Student: The target is antibiotic biosynthesis monooxygenase from Pseudomonadota, possibly one domain of it: MSIRVTLNCQVKANQFAELRPFLEANLPNVRGFKGNRKVTVLFDDASGEMLLDEEWASVEHHQSYIAFISENGVLAQLQSFLACAPDIKYFKTLDI

The starting nanobody, numbered sequentially, is: EVQLVESGGGLVQAGGSLRLSCVASGIIKDNHILAWYRQPPGNERDWVATIFNEATHYADSVKGRFTVSRDNAKNTLYLQMNSLEPEDTATYYCWDFQRSIWGQGTLVTVSS

Computed backbone of the complex, before any changes:
Amino acid sequence: MSIRVTLNCQVKANQFAELRPFLEANLPNVRGFKGNRKVTVLFDDASGEMLLDEEWASVEHHQSYIAFISENGVLAQLQSFLACAPDIKYFKTLDI
Amino acid sequence: EVQLVESGGGLVQAGGSLRLSCVASGIIKDNHILAWYRQPPGNERDWVATIFNEATHYADSVKGRFTVSRDNAKNTLYLQMNSLEPEDTATYYCWDFQRSIWGQGTLVTVSS
Repeated sequence: MSIRVTLNCQVKANQFAELRPFLEANLPNVRGFKGNRKVTVLFDDASGEMLLDEEWASVEHHQSYIAFISENGVLAQLQSFLACAPDIKYFKTLDI
Repeated sequence: EVQLVESGGGLVQAGGSLRLSCVASGIIKDNHILAWYRQPPGNERDWVATIFNEATHYADSVKGRFTVSRDNAKNTLYLQMNSLEPEDTATYYCWDFQRSIWGQGTLVTVSS
């Protein structure tokens, strides 16, 4: 059973062009981390909103990834592009 | 529910120092990701510093001047701000990543 994780991020005005290379450099590390099954990046040009839409084996696997990037400074670097802290939510897929 | 309350803000002259506190109503552990953000008047909220275990990270604009720390026994996050500049004028917020909660903010005004 997997879990869906969403990170809703408000990107600071005019900073997506600098954020994009950072994402491109770091997404392989997310996709290679134990328990990650998928990461999709969505962006709304009009609002500056970015959605990281992810699938993980469990909440615990995602929390382990968050701890890893907190320690090595990747989370801090992501935060530097954002106008607010990421809004993180966990969902399970309903069979309906 | 855990709440965060910031304090220690005020009016200070450029070159001065302030120490901000953020007291949590619940337990803080080393593996909690805690951060400071600030919102200058009329601008977007902006990241300042993050602490996780012993690791600390800072925005370039505050590196060398600000120090984030915590005292888990007191459930308190600190921001020591030295060599303050007028550009540091903002409402300062603490944030708890795991709980996704913000404090209400404390205003810092740095005069020339």

Tutor: All the structures and binding effects we discuss are computed, not measured.

Student: Does F52L hurt or help the nanobody's binding?

Tutor: It is predicted to hurt. The binder's Phe52, in CDR2, rests against Ala67, Ser70 and Glu71 on a target helix. Leucine may cover that patch less well than a flat ring, but the mutant has no reliable pose to check.

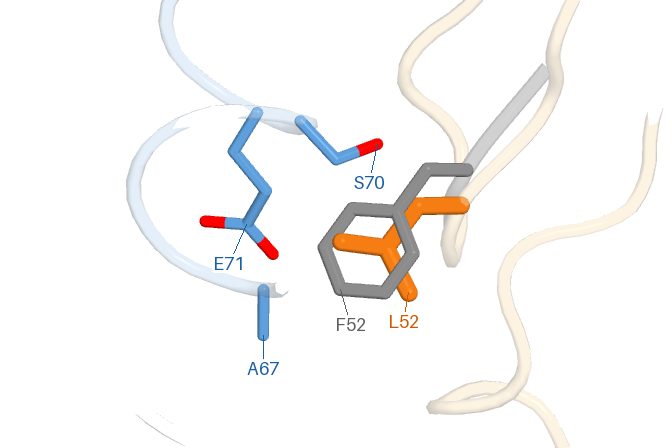
F52L beside target Ala67, Ser70 and Glu71, with the old side chain gray, the new one orange and target residues blue. Each close-up shows one of several predicted models, with close polar atoms joined by dashes; the text counts only contacts that most of the models share.

Student: Does H57M bring stronger binding than the parent sequence has?

Tutor: No, predicted binding weakens sharply. His57, also in CDR2, lies against the target's Gly73 and Ala76. Such small residues may suit a ring better than a flexible chain, though methionine's placement is uncertain.

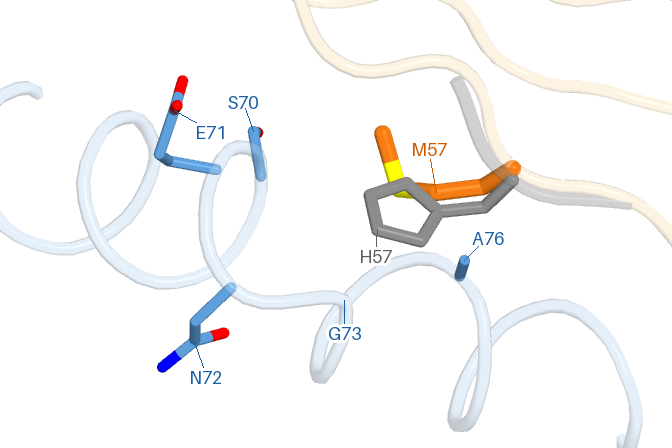
H57M laid onto the parent's pose, near target Gly73 and Ala76.

Student: Would you expect I33L/F52H/F97W to loosen the binder's hold?

Tutor: Yes, considerably. In the parent sequence, Ile33 of CDR1 touches target Ser70 and Leu75, while Phe97 of CDR3 meets target Ile66 and Ile88. These contacts and Phe52's are all altered at once, and no dependable complex emerges, so no single mutation can be blamed.

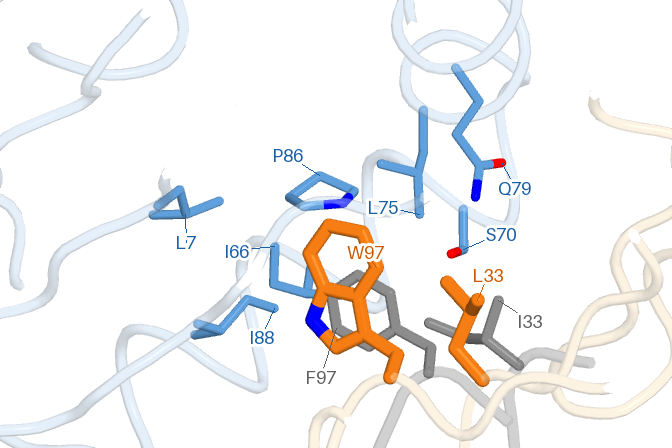
F97W and I33L near target Ile66, Ser70, Leu75 and Ile88.

Student: Would H57Y make this binder worse or better?

Tutor: Much worse, by prediction. Tyrosine offers target Gly73 and Ala76 a larger ring than histidine does, but the model cannot settle how this mutant docks, so the cause is unclear.

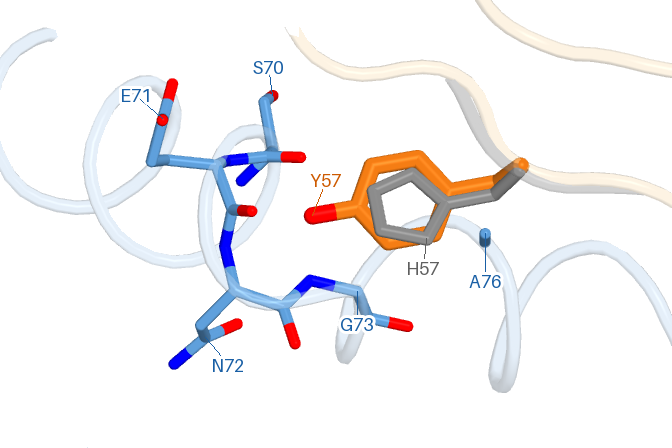
H57Y laid onto the parent's pose, near target Glu71, Gly73 and Ala76.

Student: Is the F52N mutant going to bind worse?

Tutor: No, about equally in the prediction. Asparagine gives up the ring's contacts with target Ala67 and Glu71 but hydrogen-bonds to Ser70. The binder's Asn53 also bonds to Glu71, and its Trp102 reaches target Cys84. These gains may offset the lost packing. The parent sequence keeps Phe52.

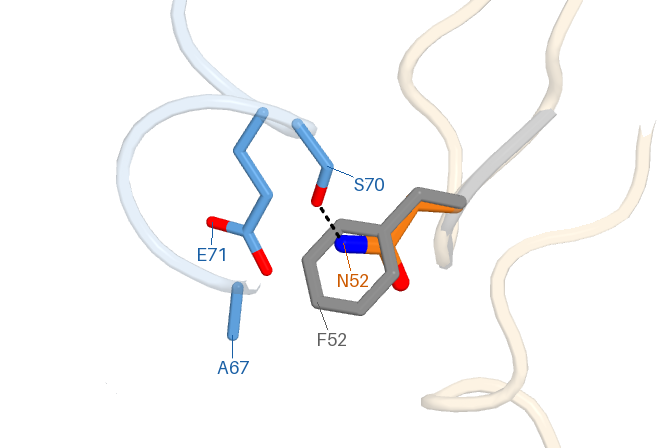
F52N beside target Ala67, Ser70 and Glu71.

Student: Does F52W hurt or help?

Tutor: It hurts predicted binding badly. The double ring may be too bulky where phenylalanine fits against the target helix, although no trustworthy pose confirms that.

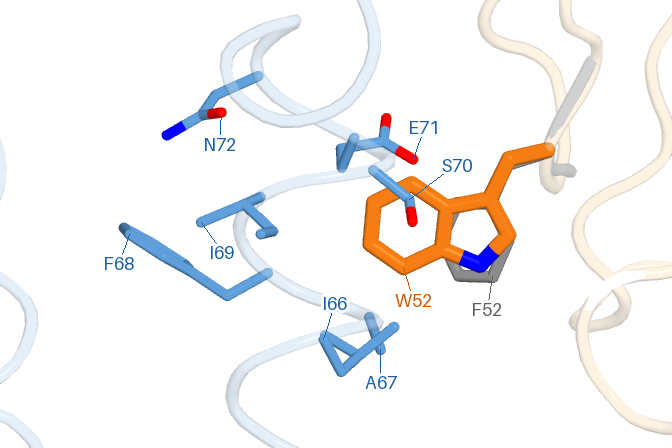
F52W laid onto the parent's pose, beside target residues Ile66 through Asn72.

Student: Does F52V strengthen binding?

Tutor: No, computed binding weakens. Valine still touches target Ser70 and Glu71 but loses Ala67, and a new bond from the binder's His57 to the Glu71 backbone does not make up for it. Valine seems to offer neither phenylalanine's coverage nor asparagine's hydrogen bond.

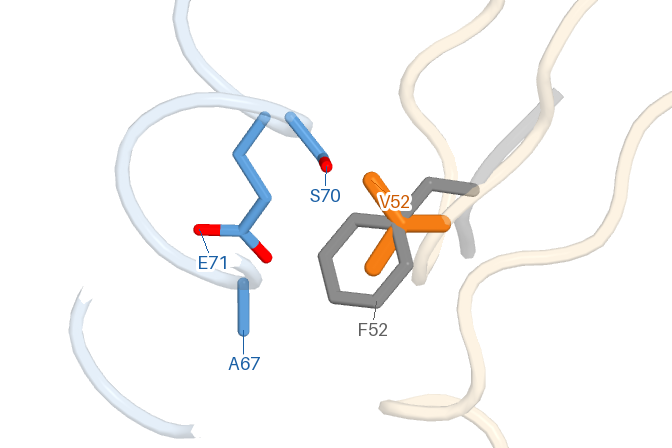
F52V beside target Ala67, Ser70 and Glu71.

Student: Would you expect I33V/N53R/S100N to loosen the hold?

Tutor: No, it is predicted to tighten it greatly, and this becomes the parent sequence. Val33 keeps target Leu75 while letting go of Ser70. Arg53 in CDR2, like the asparagine before it, only grazes Glu71, though its charge complements that acid. In CDR3, Ser100 merely brushed target Ile88, whereas Asn100 hydrogen-bonds to Asp87 on the same strand. The binder's Gln98 also gains a bond to target Gln63. This mutant alone cannot tell us which mutation matters.

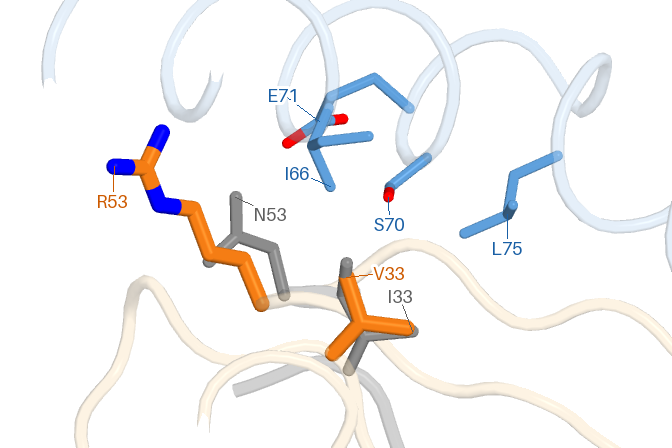
I33V and N53R near target Ser70, Glu71 and Leu75.

Student: Would V33E make the binder worse or better?

Tutor: Far worse, as modelled. Glutamate still touches target Leu75 and adds hydrogen bonds to Ser70 and Gln79. However, the binder loses Tyr37's bond to Gln79, Gln98's bond to Gln63 and Trp95's contact with Pro86. Burying a charge beside a leucine probably costs more than the new bonds return.

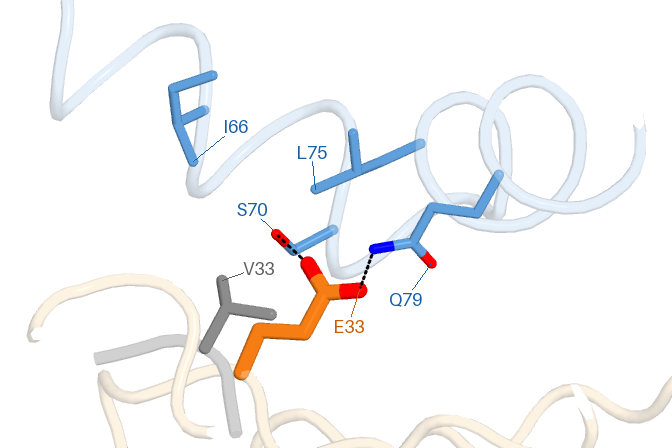
V33E among target Ile66, Ser70, Leu75 and Gln79.

Student: Is the N100S mutant going to bind worse?

Tutor: No, it is expected to bind about equally. Serine loses the bond to target Asp87 and only skims that residue and Ile88. The bond therefore looks dispensable, suggesting the earlier gain comes mainly from Val33, Arg53 or both. The parent sequence retains Asn100.

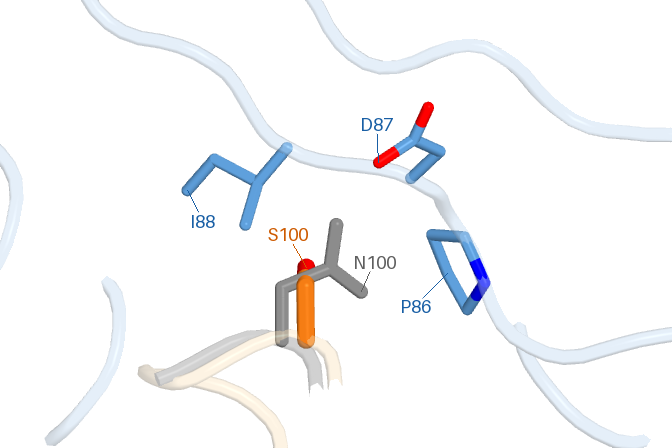
N100S near target Pro86, Asp87 and Ile88.

Student: Does F52T/R53N/W95I hurt or help?

Tutor: It hurts heavily in the prediction. It removes Phe52's ring from the helix, the positive charge near target Glu71, and the CDR3 tryptophan that covers Ala85 and Pro86 in a target loop. With no credible pose, I cannot separate these losses.

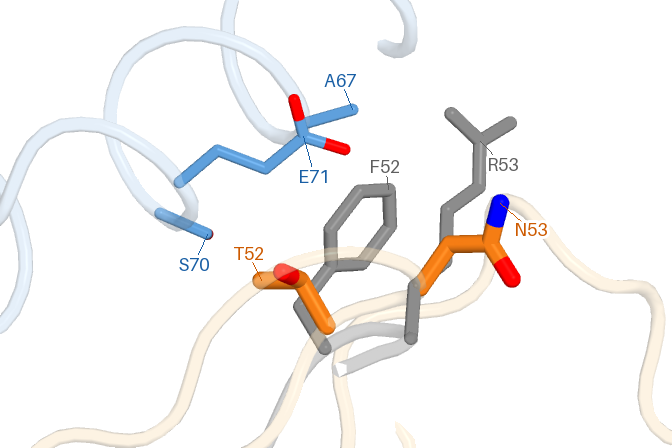
F52T and R53N near target Ala67, Ser70 and Glu71.

Student: Does F97Y give stronger binding?

Tutor: No, predicted binding is much weaker. Tyrosine touches target Ile66 and Ile88 just as phenylalanine does, so the contacts do not explain it. Perhaps the added hydroxyl is crowded, or lacks a partner, in this hydrophobic spot.

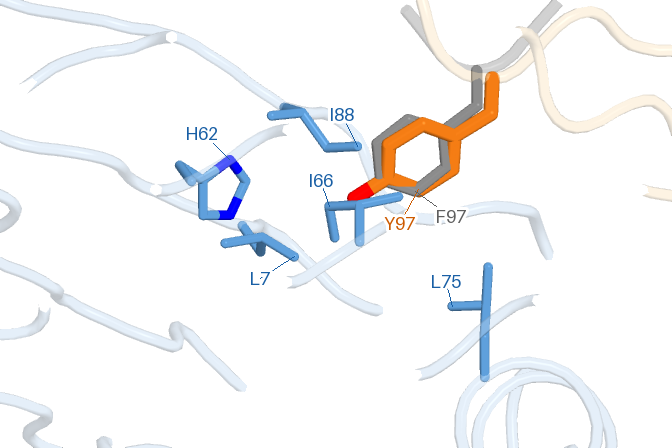
F97Y among target Leu7, Ile66, Leu75 and Ile88.

Student: Would you expect A35V/A55K/N100Y to loosen the hold?

Tutor: Yes, by a lot. Val35 in CDR1 presses on target Gln79, which alanine hardly reached, and Lys55 in CDR2 touches Glu71 as alanine did. Tyr100 trades Asp87 for packing and a backbone bond at Ile88. Framework Glu44 gains a bond to the target's Ala13 backbone, but the same Tyr37, Trp95 and Gln98 contacts vanish as with V33E. The extra bulk may unseat the binder, though no one mutation is isolated.

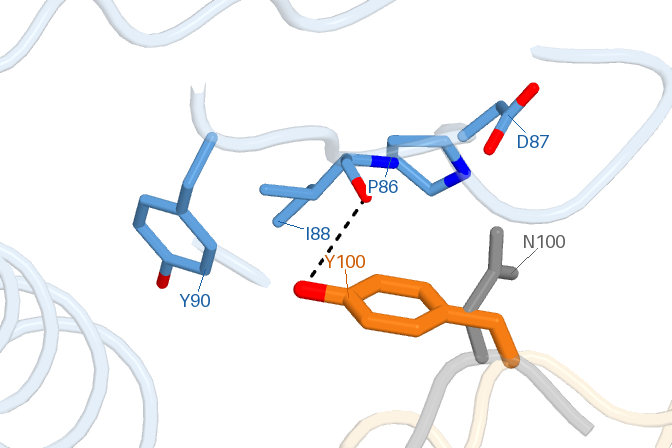
N100Y near target Pro86, Asp87, Ile88 and Tyr90.

Student: Would T50V/H57V/N100R make it worse or better?

Tutor: Much worse, according to the model, with no convincing pose. Valine cannot make the hydrogen bond from CDR2's Thr50 to target Gln79, His57's ring is gone, and arginine replaces Asp87's partner. Any of these could contribute.

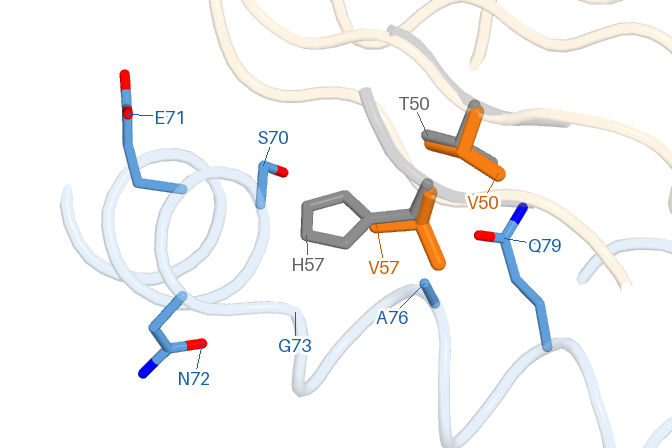
H57V and T50V laid onto the parent's pose, near target Gly73, Ala76 and Gln79.

Student: On the current parent sequence, is the H57Y mutant going to bind worse?

Tutor: No, it is predicted to bind better, and it is carried forward. Tyrosine keeps histidine's contacts with target Gly73 and Ala76 and adds hydrogen bonds to the backbone of Glu71 and Gly73. The binder's Arg53 now forms a salt bridge with Glu71, while its Ala55 loses touch with that residue. The same mutation fares badly on the starting sequence, so its benefit appears to depend on something in I33V/N53R/S100N, plausibly the arginine.

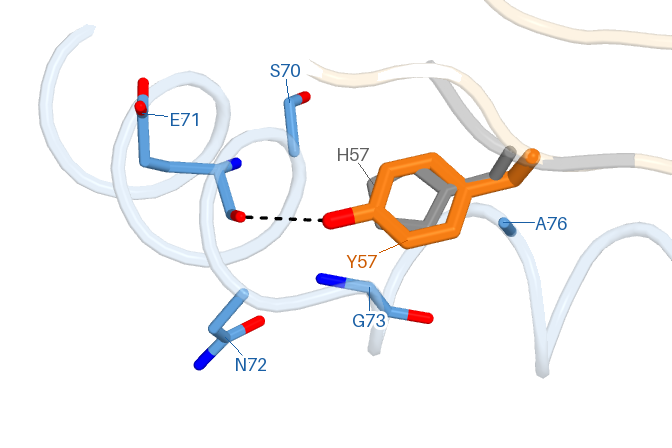
H57Y near target Glu71, Gly73 and Ala76.

Student: Does T50Q hurt or help?

Tutor: It hurts predicted binding severely. Glutamine still bonds to target Gln79 and adds contact with Ala76, while the binder's Phe97 picks up Pro86. Yet CDR3 loses hydrogen bonds from Gln98 to target Gln63 and from Asn100 to the Ile88 backbone. The longer side chain may shift the whole binder.

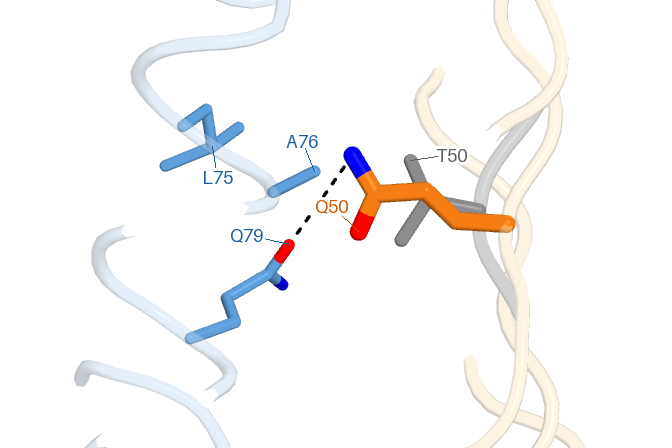
T50Q near target Leu75, Ala76 and Gln79.

Student: Does F97L bring stronger binding?

Tutor: Yes, stronger binding is predicted, and this becomes the parent sequence. Leucine keeps target Ile66 and Ile88 but drops the contact that phenylalanine makes with Leu75 in the previous parent. Asn100's backbone bond to Ile88 also goes. Lost contacts cannot explain a gain, but a smaller nonpolar side chain may fit with less strain, which would agree with tyrosine's poor showing.

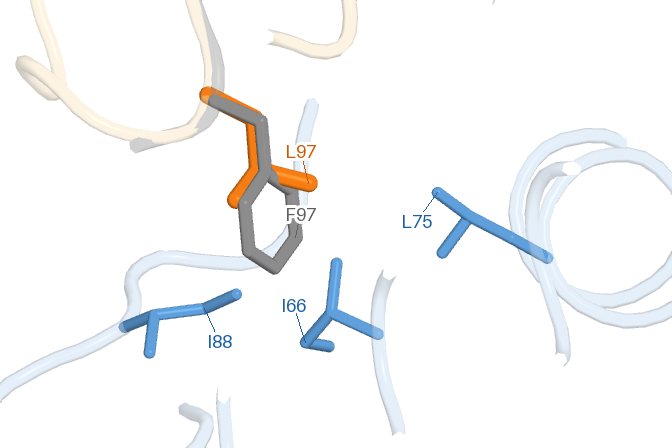
F97L among target Ile66, Leu75 and Ile88.

Student: Would you expect K29S to loosen the hold?

Tutor: No, the computed hold is essentially unchanged. Neither lysine nor serine at this CDR1 position makes a lasting contact with the target. The binder's Val33 slips off target Leu75 at no evident cost. The parent sequence keeps Lys29.

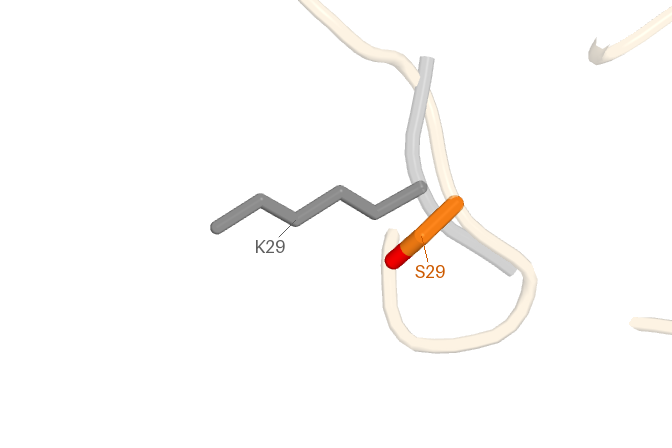
K29S, with no target residue close enough to be drawn.

Student: Which design comes out best overall?

Tutor: The one carrying I33V/N53R/H57Y/F97L/S100N, which has a confidently modelled interface and is predicted to bind far better than the start: EVQLVESGGGLVQAGGSLRLSCVASGIIKDNHVLAWYRQPPGNERDWVATIFREATYYADSVKGRFTVSRDNAKNTLYLQMNSLEPEDTATYYCWDLQRNIWGQGTLVTVSS

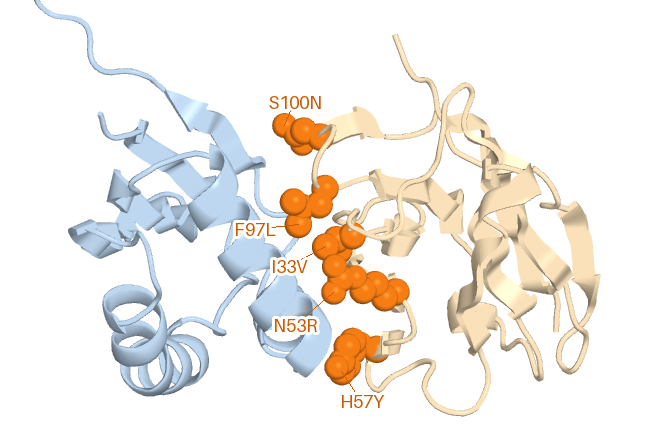
The whole final complex, with the target pale blue, the binder pale orange and side chains that differ from the start as orange spheres.

Student: What does this target want from a binder?

Tutor: The predictions favor compact, nonpolar side chains against its hydrophobic patch: Val33 on target Leu75, and Leu97 on Ile66 and Ile88. Along the helices they favor Phe52 over Ala67, Ser70 and Glu71, with asparagine a comparable alternative, and a short Thr50 bonding to Gln79. Tyr57 suits the backbone around Gly73, but only in the background containing Val33, Arg53 and Asn100. Arg53 offers a complementary charge near Glu71, although its salt bridge is not a steady feature of the final model.

The framework also carries much of the modelled interface, though these positions go untested. The binder's Tyr37 bonds to target Gln79, Trp47 covers Ala76, Gln79 and Ser80, Asp46 pairs with Lys12, and Arg45 bonds backbone to backbone with Cys84. Trp102 joins CDR3's Trp95 along the target loop from Cys84 to Pro86. Gln98's bond to target Gln63 disappears in several poor mutants, so it looks worth preserving, while positions 29 and 100 tolerate serine.

The predictions disfavor glutamate at 33, glutamine at 50, methionine at 57, tyrosine at 97, and leucine, valine or tryptophan at 52. They also warn against adding a local contact when it disturbs established ones elsewhere.